Biochemist: The target is an outer membrane protein with a beta-barrel domain, from Umboniibacter.

Target sequence: MIWRTLLLAIGLALPLAASAENQFRIGGEFTLAREADNVFGDSTAVQAQFVGEYVFNQTIGINIELGEYVNSSDDFDLDVRARLVQSFATLYLPVNDDLRFYGGAGYYWMNDIDLCDADNCIDLDDFSSSDYALQGGIEFSDFDGWAFAVEYEGLRGKDDFENSIGFRFGYAF

Starting minibinder: PKDAKRFIRKALKAYEEYLEEKGIDEVDSDDAMNYLNDVMEIYRKHKDEVEDPKSDDFMDEVVKKAIEKRKQ

The two are predicted to dock like this:
């Protein structure tokens, strides 16, 4: 009940806040990281996210990314699976009318972590974590309609970052 | 995300060394999962006794205890 009212209120307020210079954008993001680690073997991490973003004056965006993280090992046939939520404040720097750099910083929350083989999962929720994150890339868009980007994303770990590269696509209203 | 992977890497490395010591050539998936369950059980039992349960020293100690349990 209350969630529907909140979603409706947000949906009505967002279009009213959007001027010719401000936009609401939705889309998806896929990133991939390949890690060559002899002990766990080669591993591939994939993130698949839904992205919602509000961009002020085509310059500063605030986004939320919701989705899944899967890290698969080739050598042991094991997956680390988690729910991944992220939020960034992102600066867009125009190169021209259709192309811009962007860079941002934010935070991630990784929860509901499981280690799975084909049949069984082990609960790794004790390793649920949050820390700062970075994103950056090159976007092809005119802030009216479709957008496409090649993106770097780094999730802060204990001593370094988990780095990934991928693409983001979306539509601006 | 790297802390969990680092811990499992340490656990699996020790498990492989244990299997080599025993002369076992192939990994039984069910046995590996049982071992990893033991590792997590020991981790949960002792994580509140240390200031940094994500430290290499603590992770190594947990893995050591899990391997010692299997030798008994």
């Amino acid at each position: 009940m209350i969630w529907r009212t909140l979603l409706l209120a947000i949906g009505l307020a967002l279009p009213l806040a959007a001027s010719a210079e401000n936009q609401f954008r939705i889309g998806g993001e896929f990133t991939l990281a390949r890690e060559a680690d002899n002990v766990f073997g080669d591993s591939t991490a994939v993130q698949a996210q839904f992205v919602g973003e509000y961009v002020f004056n085509q310059t500063i965006g605030i986004n939320i990314e919701l989705g899944e993280y899967v890290n698969s090992s080739d050598d042991f046939d094991l997956d680390v699976r988690a729910r991944l939520v992220q939020s960034f404040a992102t600066l867009y720097l125009p190169v021209n009318d259709d192309l811009r750099f962007y860079g941002g910083a934010g935070y991630y929350w990784m929860n509901d972590i499981d280690l799975c083989d084909a049949d069984n999962c082990i609960d790794l929720d004790d390793f649920s974590s949050s820390d700062y994150a970075l994103q950056g890339g090159i976007e092809f868009s005119d802030f009216d309609g479709w957008a496409f980007a090649v993106e770097y994303e780094g999730l802060r770990g204990k001593d370094d970052f988990e780095n990934s590269i991928g693409f983001r696509f979306g539509y601006a209203f | 995300p790297k802390d969990a992977k680092r811990f499992i890497r340490k656990a699996l490395k020790a498990y492989e060394e244990y299997l080599e010591e025993k002369g076992i050539d192939e990994v039984d998936s069910d046995d590996a999962m049982n071992y990893l369950n033991d590792v997590m059980e020991i981790y949960r039992k002792h994580k509140d006794e240390v200031e940094d349960p994500k430290s290499d020293d603590f992770m190594d100690e947990v893995v050591k205890k899990a391997i010692e349990k299997r030798k008994q």

Structural biologist: Every structure and outcome here is computed rather than measured, with each effect judged by comparing predicted interfaces.

Biochemist: The first step edits the binder with L12V/R44V/D52L. L12 in helix 1 rests on target F40 and F76. R44 in helix 2 hydrogen-bonds to the backbone of target D123 and pairs with D126, while D52 in a loop pairs with target K158. Is the interaction likely to be reinforced?

Structural biologist: No, likely undermined, and severely. The model cannot place this binder with confidence, so there are no new contacts to read. Shortening a hydrophobic side chain while removing salt bridges may be too much, but the edits cannot be separated. We keep the starting design.

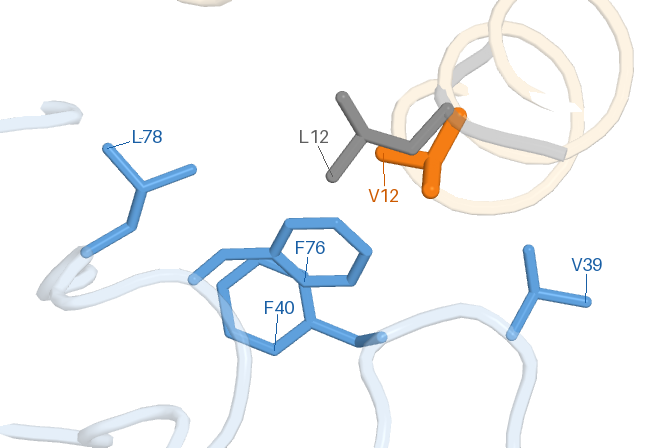
L12V near target V39, F40, F76 and L78, with the old side chain gray, the new one orange and target residues blue. Dashes in these pictures mark polar contacts in a single prediction; the text follows the consensus of the predictions, so the two can differ.

Biochemist: The binder's N-terminal P1 touches target Y69, Y108 and M110. Does P1M cost us any binding?

Structural biologist: No, it is predicted to gain binding. M1 keeps target Y69 and M110 and reaches V80 and I113, probably because a long, flexible side chain fits this hydrophobic patch better. Binder D3 also meets target F127, and binder K5 engages target Y69 and E162. This becomes the current lead.

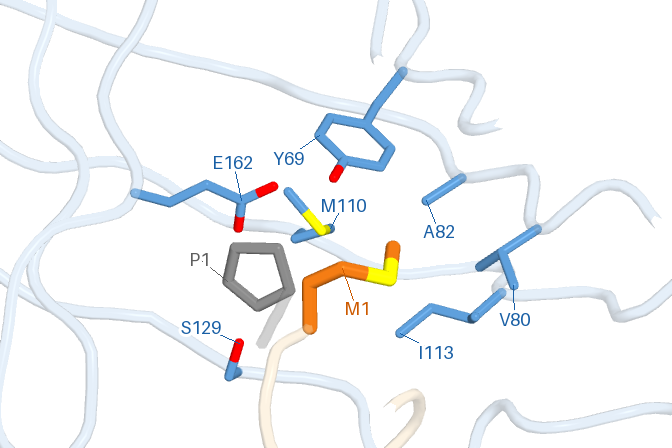
P1M among target Y69, V80, M110 and I113.

Biochemist: With D3 of helix 1 now against target F127, would D3Y be a gain or a loss?

Structural biologist: A predicted loss. Y3 only grazes F127. Polar contacts appear elsewhere, but binder M40 leaves target I122 and binder M59 leaves F127. The bulky ring may shift the binder off its hydrophobic contacts. D3 stays.

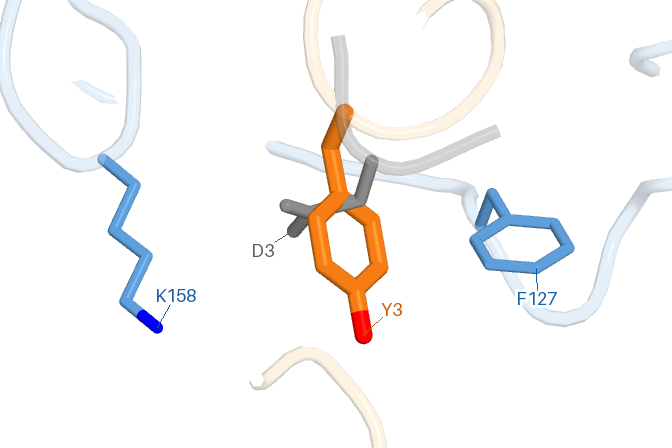
D3Y with target F127 and K158.

Biochemist: Next is K5Y/A32L/K45E. K5 forms salt bridges with target E35 and E162 and a hydrogen bond with Y69. A32 and K45, in helix 2, have no steady contact. Is the interaction likely to be reinforced?

Structural biologist: Yes, likely reinforced. Y5 lies against target E35, N71 and V80 and hydrogen-bonds to Y69 and N71. L32 reaches target F76, while E45 makes no lasting contact. Added hydrophobic packing could explain the gain, though no single edit can claim it. All three join the current lead.

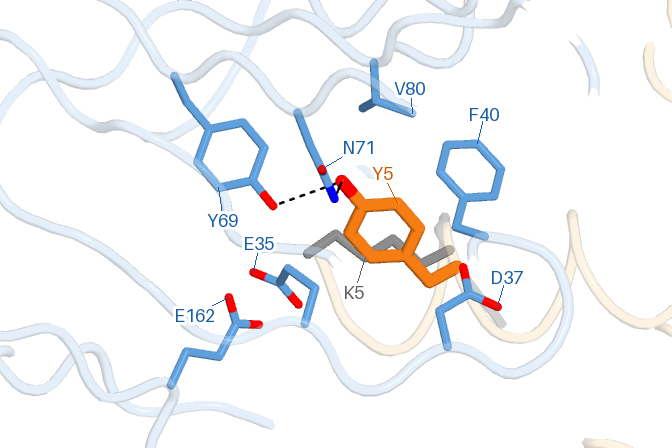
K5Y with target E35, Y69, N71, V80 and E162.

Biochemist: Binder F7 in helix 1 leans on target F127. Does F7L cost us anything?

Structural biologist: No cost; predicted binding holds. L7 still meets F127, suggesting the contact needs no aromatic ring. Without a gain, we keep F7.

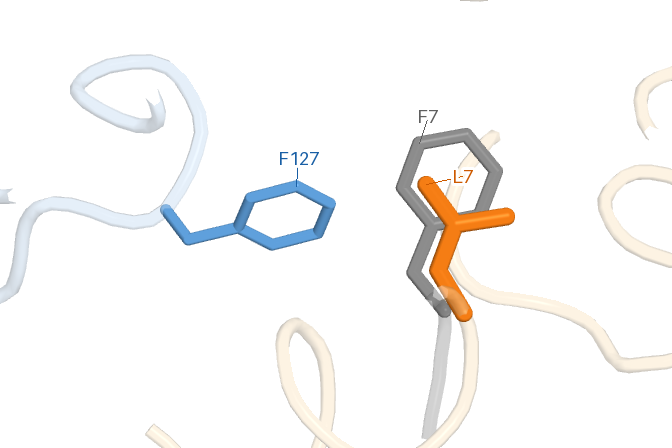
F7L beside target F127.

Biochemist: Binder N37 in helix 2 touches target I122. Would N37Q be a gain or a loss?

Structural biologist: Neither one, by prediction. Q37 hardly reaches I122, so this polar side chain probably adds little against a hydrophobic partner. N37 stays.

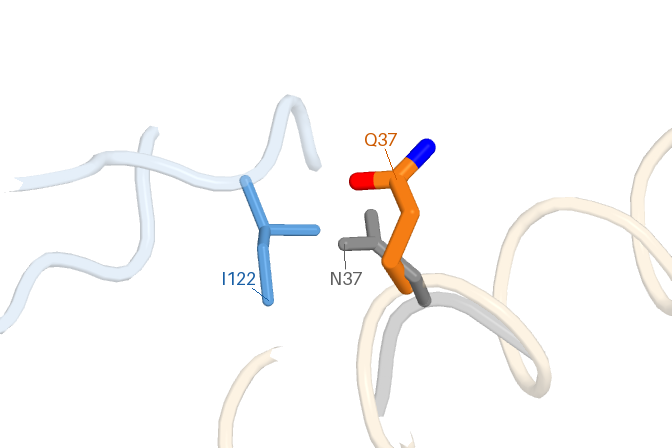
N37Q beside target I122.

Biochemist: Binder E16 in helix 1 lies against target F76. Is E16D likely to reinforce the interaction?

Structural biologist: No, it is likely left as is. The shorter D16 only brushes F76, and binder Y5 and I8 pick up contacts elsewhere. The glutamate's full reach seems unnecessary, but the current lead stands.

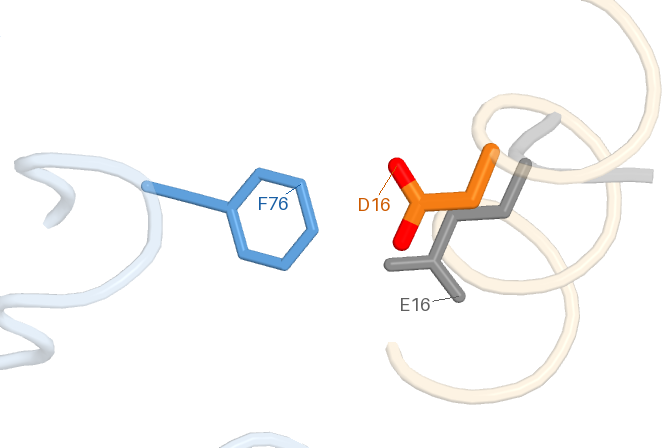
E16D beside target F76.

Biochemist: Binder R9 in helix 1 contacts target V39 and forms a salt bridge with D37. Does R9H cost us binding?

Structural biologist: No, modelled binding holds. H9 sits against target N38 and V39 and hydrogen-bonds to the V39 backbone, which may offset the lost salt bridge. We keep R9.

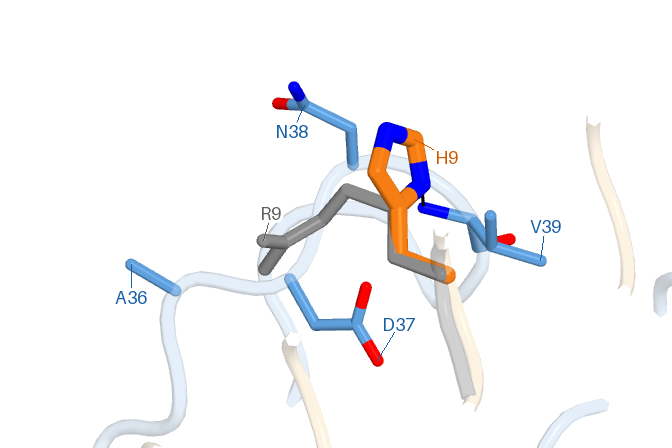
R9H with target D37, N38 and V39.

Biochemist: Now A4K/N37I/K54V. A4 in helix 1 and K54 in a loop both touch target F127, and N37 touches target I122. Would that be a gain or a loss?

Structural biologist: A large predicted loss. K4 lies among target V80, I113 and F127, I37 stays on I122, and V54 just skims target K158. Binder M1 loses target I113 and its backbone hydrogen bond to E162. A charge pushed into that hydrophobic patch is a plausible cause, though not an isolated one. None is kept.

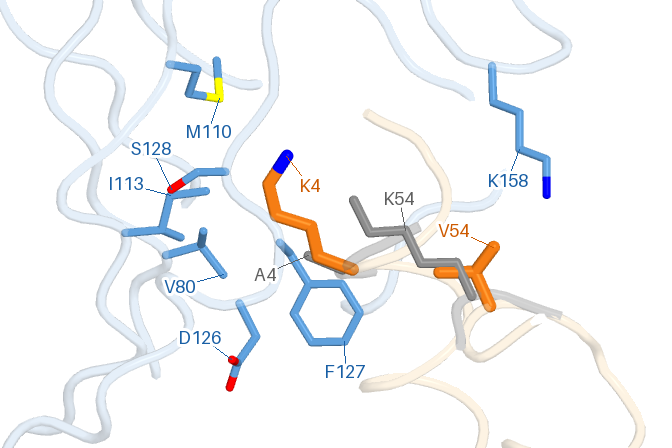
A4K and K54V with target V80, I113, F127 and K158.

Biochemist: What about Y5T/F7L/K54L? Y5 touches target E35 and V80 and hydrogen-bonds to Y69 and N71, while F7 and K54 rest on target F127. Is the interaction likely to be reinforced?

Structural biologist: No, likely unchanged. T5 meets target V39 and V80 without those hydrogen bonds, and both leucines keep F127. Binder L12 gains target L78 and binder L36 trades target I122 for L115, so repacking may compensate. The current lead stays.

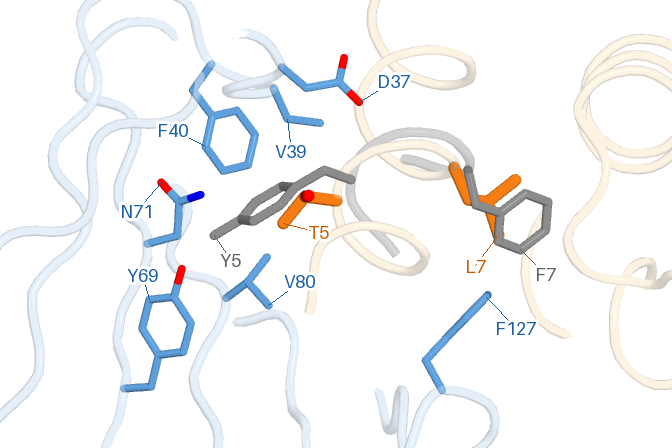
Y5T and F7L with target V39, V80 and F127.

Biochemist: Binder R44 forms salt bridges with target D123 and D126 and bonds to the D123 backbone. Does R44Y cost us anything?

Structural biologist: No cost is predicted. Y44 hydrogen-bonds to the backbone at both residues, and binder Y43 adds a hydrogen bond to D126. Neutral donors can apparently stand in for the charge along this acidic stretch. R44 remains.

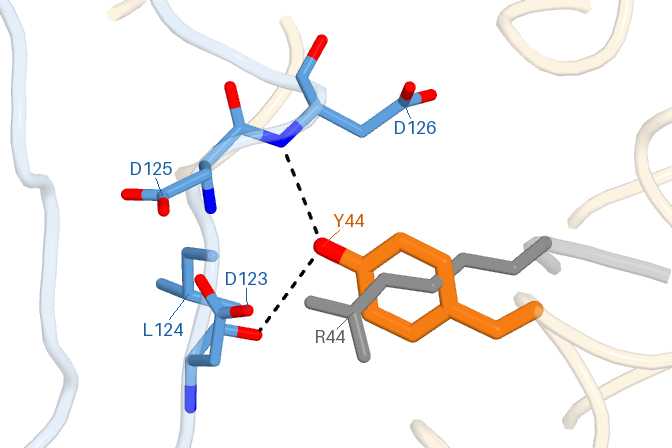
R44Y along target D123, L124, D125 and D126.

Biochemist: Then K2P/A4I/N37K. K2 pairs with target D160, and its backbone hydrogen-bonds to target E162. A4 touches target F127, and N37 target I122. A gain or a loss?

Structural biologist: Neither, in the model. P2 rests on target M110 and E162, I4 on L124 and F127, and K37 on I122. Binder M1 leaves its hydrophobic patch for target E35 and a backbone bond to D160. The N-terminus seems to find a comparable arrangement, and none of this is carried forward.

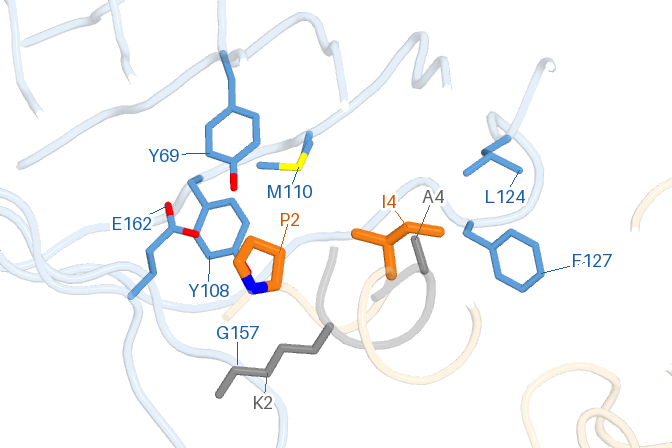
K2P and A4I with target M110, L124, F127 and E162, the old binder laid onto the new pose.

Biochemist: Y5K alone restores the original lysine, replacing the tyrosine that contacts target E35, Y69, N71 and V80. Is the interaction likely to be reinforced?

Structural biologist: No, likely left as is. K5 recovers its salt bridges with target E35 and E162 and hydrogen-bonds to Y69. Either side chain seems to suit this partly polar spot. That points to A32L or K45E for the earlier gain, with L32 the likelier because it touches the target. Y5 stays.

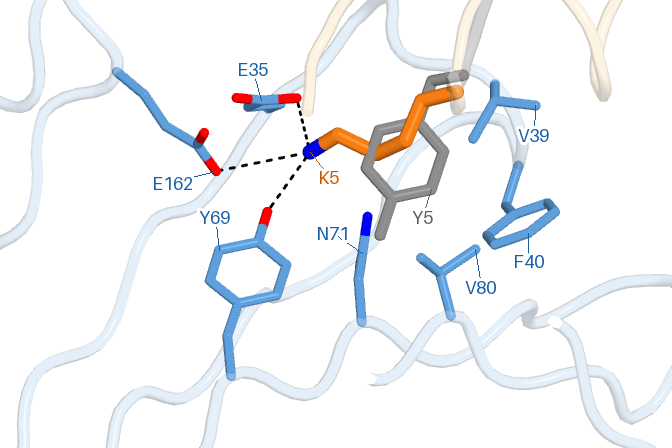
Y5K with target E35, Y69, N71 and E162.

Biochemist: Next, Y5I/M33I/M40S. Y5 has those same partners. In helix 2, M33 touches target D117, N120 and I122, and M40 covers target I122 and L124. Does this cost us binding?

Structural biologist: Yes, much predicted binding is lost. I5 meets target N71 and V80, I33 keeps N120 and I122, and S40 scarcely touches I122 and D123. Position 5 has tolerated other changes, so suspicion falls on helix 2, especially a small polar serine replacing hydrophobic cover. That remains an inference, and the current lead stands.

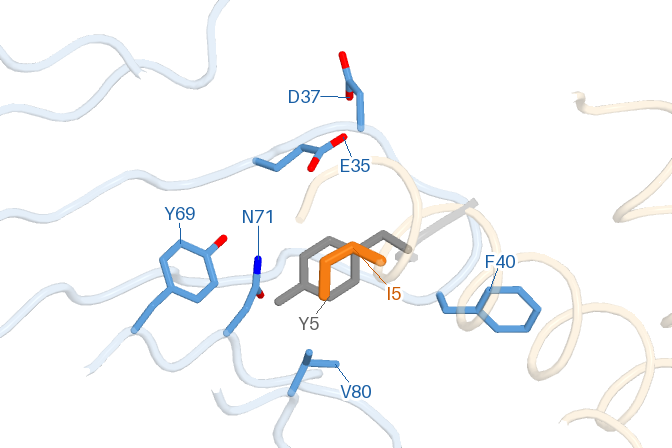
Y5I with target E35, Y69, N71 and V80.

Biochemist: In K2Q/E16A/Y43A, the old K2 engages target D160 and E162, E16 touches target F76, and Y43 in helix 2 lies across target D126 and F127. Would it be a gain or a loss?

Structural biologist: A heavy loss, as predicted. Q2 retains only a hydrogen bond to D160, and neither alanine holds a contact. Binder L32 also leaves F76. Positions 2 and 16 have accepted other edits, so losing the Y43 ring is a reasonable suspect, although the effects may add up. We keep none.

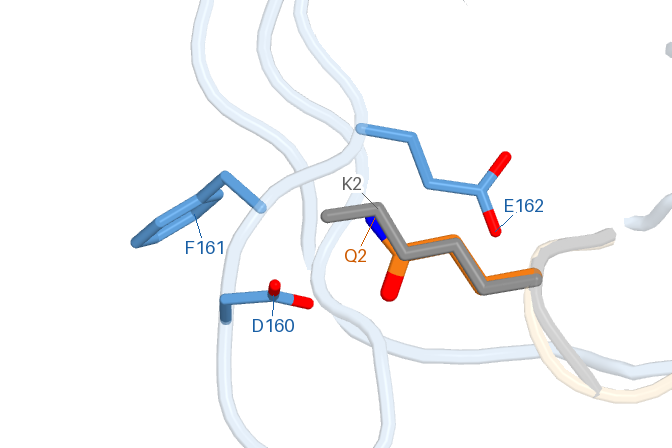
K2Q with target D160, F161 and E162.

Biochemist: Binder K47 in helix 2 forms a salt bridge with target D126. Is K47Y likely to reinforce the interaction?

Structural biologist: No, it likely stays the same. Y47 finds no steady partner, but binder R44 settles against D126, which may make the lysine redundant. K47 is retained.

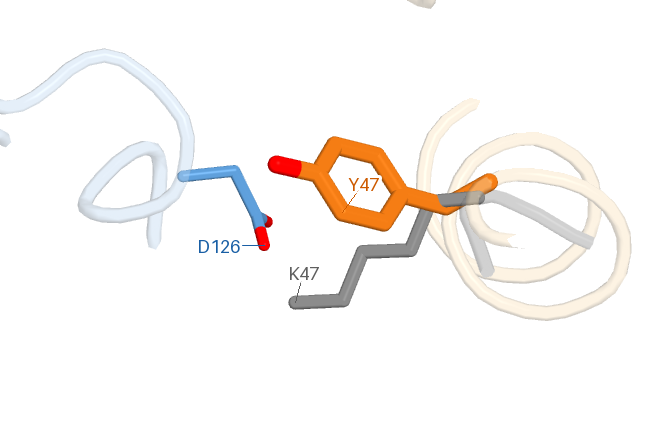
K47Y near target D126.

Biochemist: Back at binder N37, which touches target I122, does N37Y cost us anything?

Structural biologist: No, binding is expected to hold. The ring makes only glancing contact with I122, which again suggests a peripheral position. N37 stays.

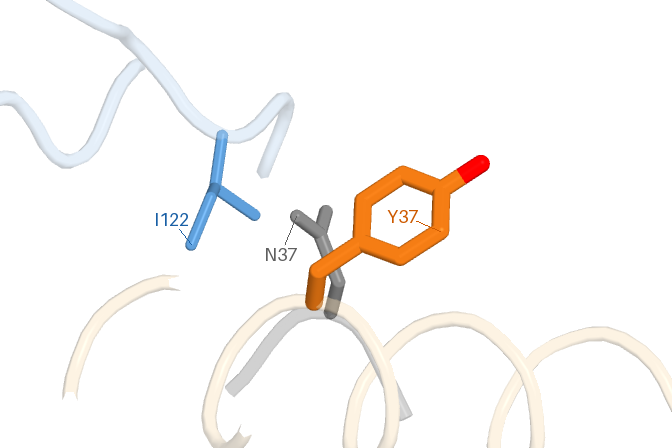
N37Y beside target I122.

Biochemist: Which design is best overall?

Structural biologist: The one carrying P1M/K5Y/A32L/K45E. Its modelled interface is confident, and its predicted binding is far better than the starting design's.

Final sequence: MKDAYRFIRKALKAYEEYLEEKGIDEVDSDDLMNYLNDVMEIYREHKDEVEDPKSDDFMDEVVKKAIEKRKQ

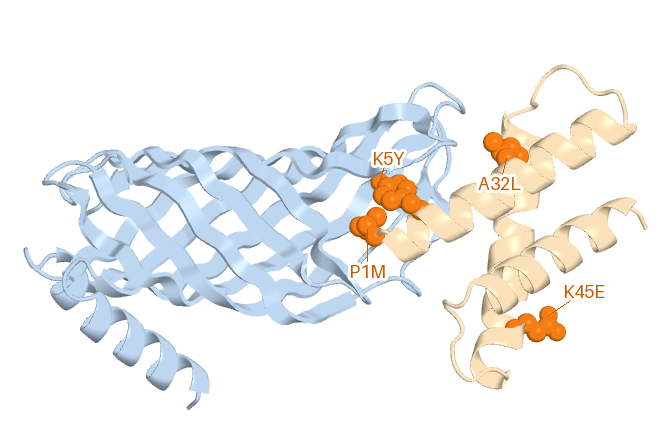
The final complex, with the target pale blue, the binder pale orange and side chains that differ from the start as orange spheres.

Biochemist: So what does this target want from a binder?

Structural biologist: The predictions favor hydrophobic cover from helices 1 and 2, bordered by polar contacts. The clearest gain is methionine at binder position 1, against target Y69, M110 and I113. The favored design also puts binder I8 on target F40, L115 and L124, L12 and L32 on target F76, M33 and M40 on target I122, and Y43 on target F127. Large nonpolar or aromatic side chains appear to suit these positions, though none is tested alone.

The border is more forgiving. Binder position 5 takes tyrosine or lysine, 9 takes arginine or histidine, and 44 takes arginine or tyrosine, all able to donate hydrogen bonds. Position 7 accepts leucine, and the single edits at 16, 37 and 47 change little.

The predictions argue against tyrosine at binder position 3. Less certainly, because these edits come in groups, they discourage lysine at 4, shrinking L12, M40 or Y43, and replacing R44 and D52 together with nonpolar residues.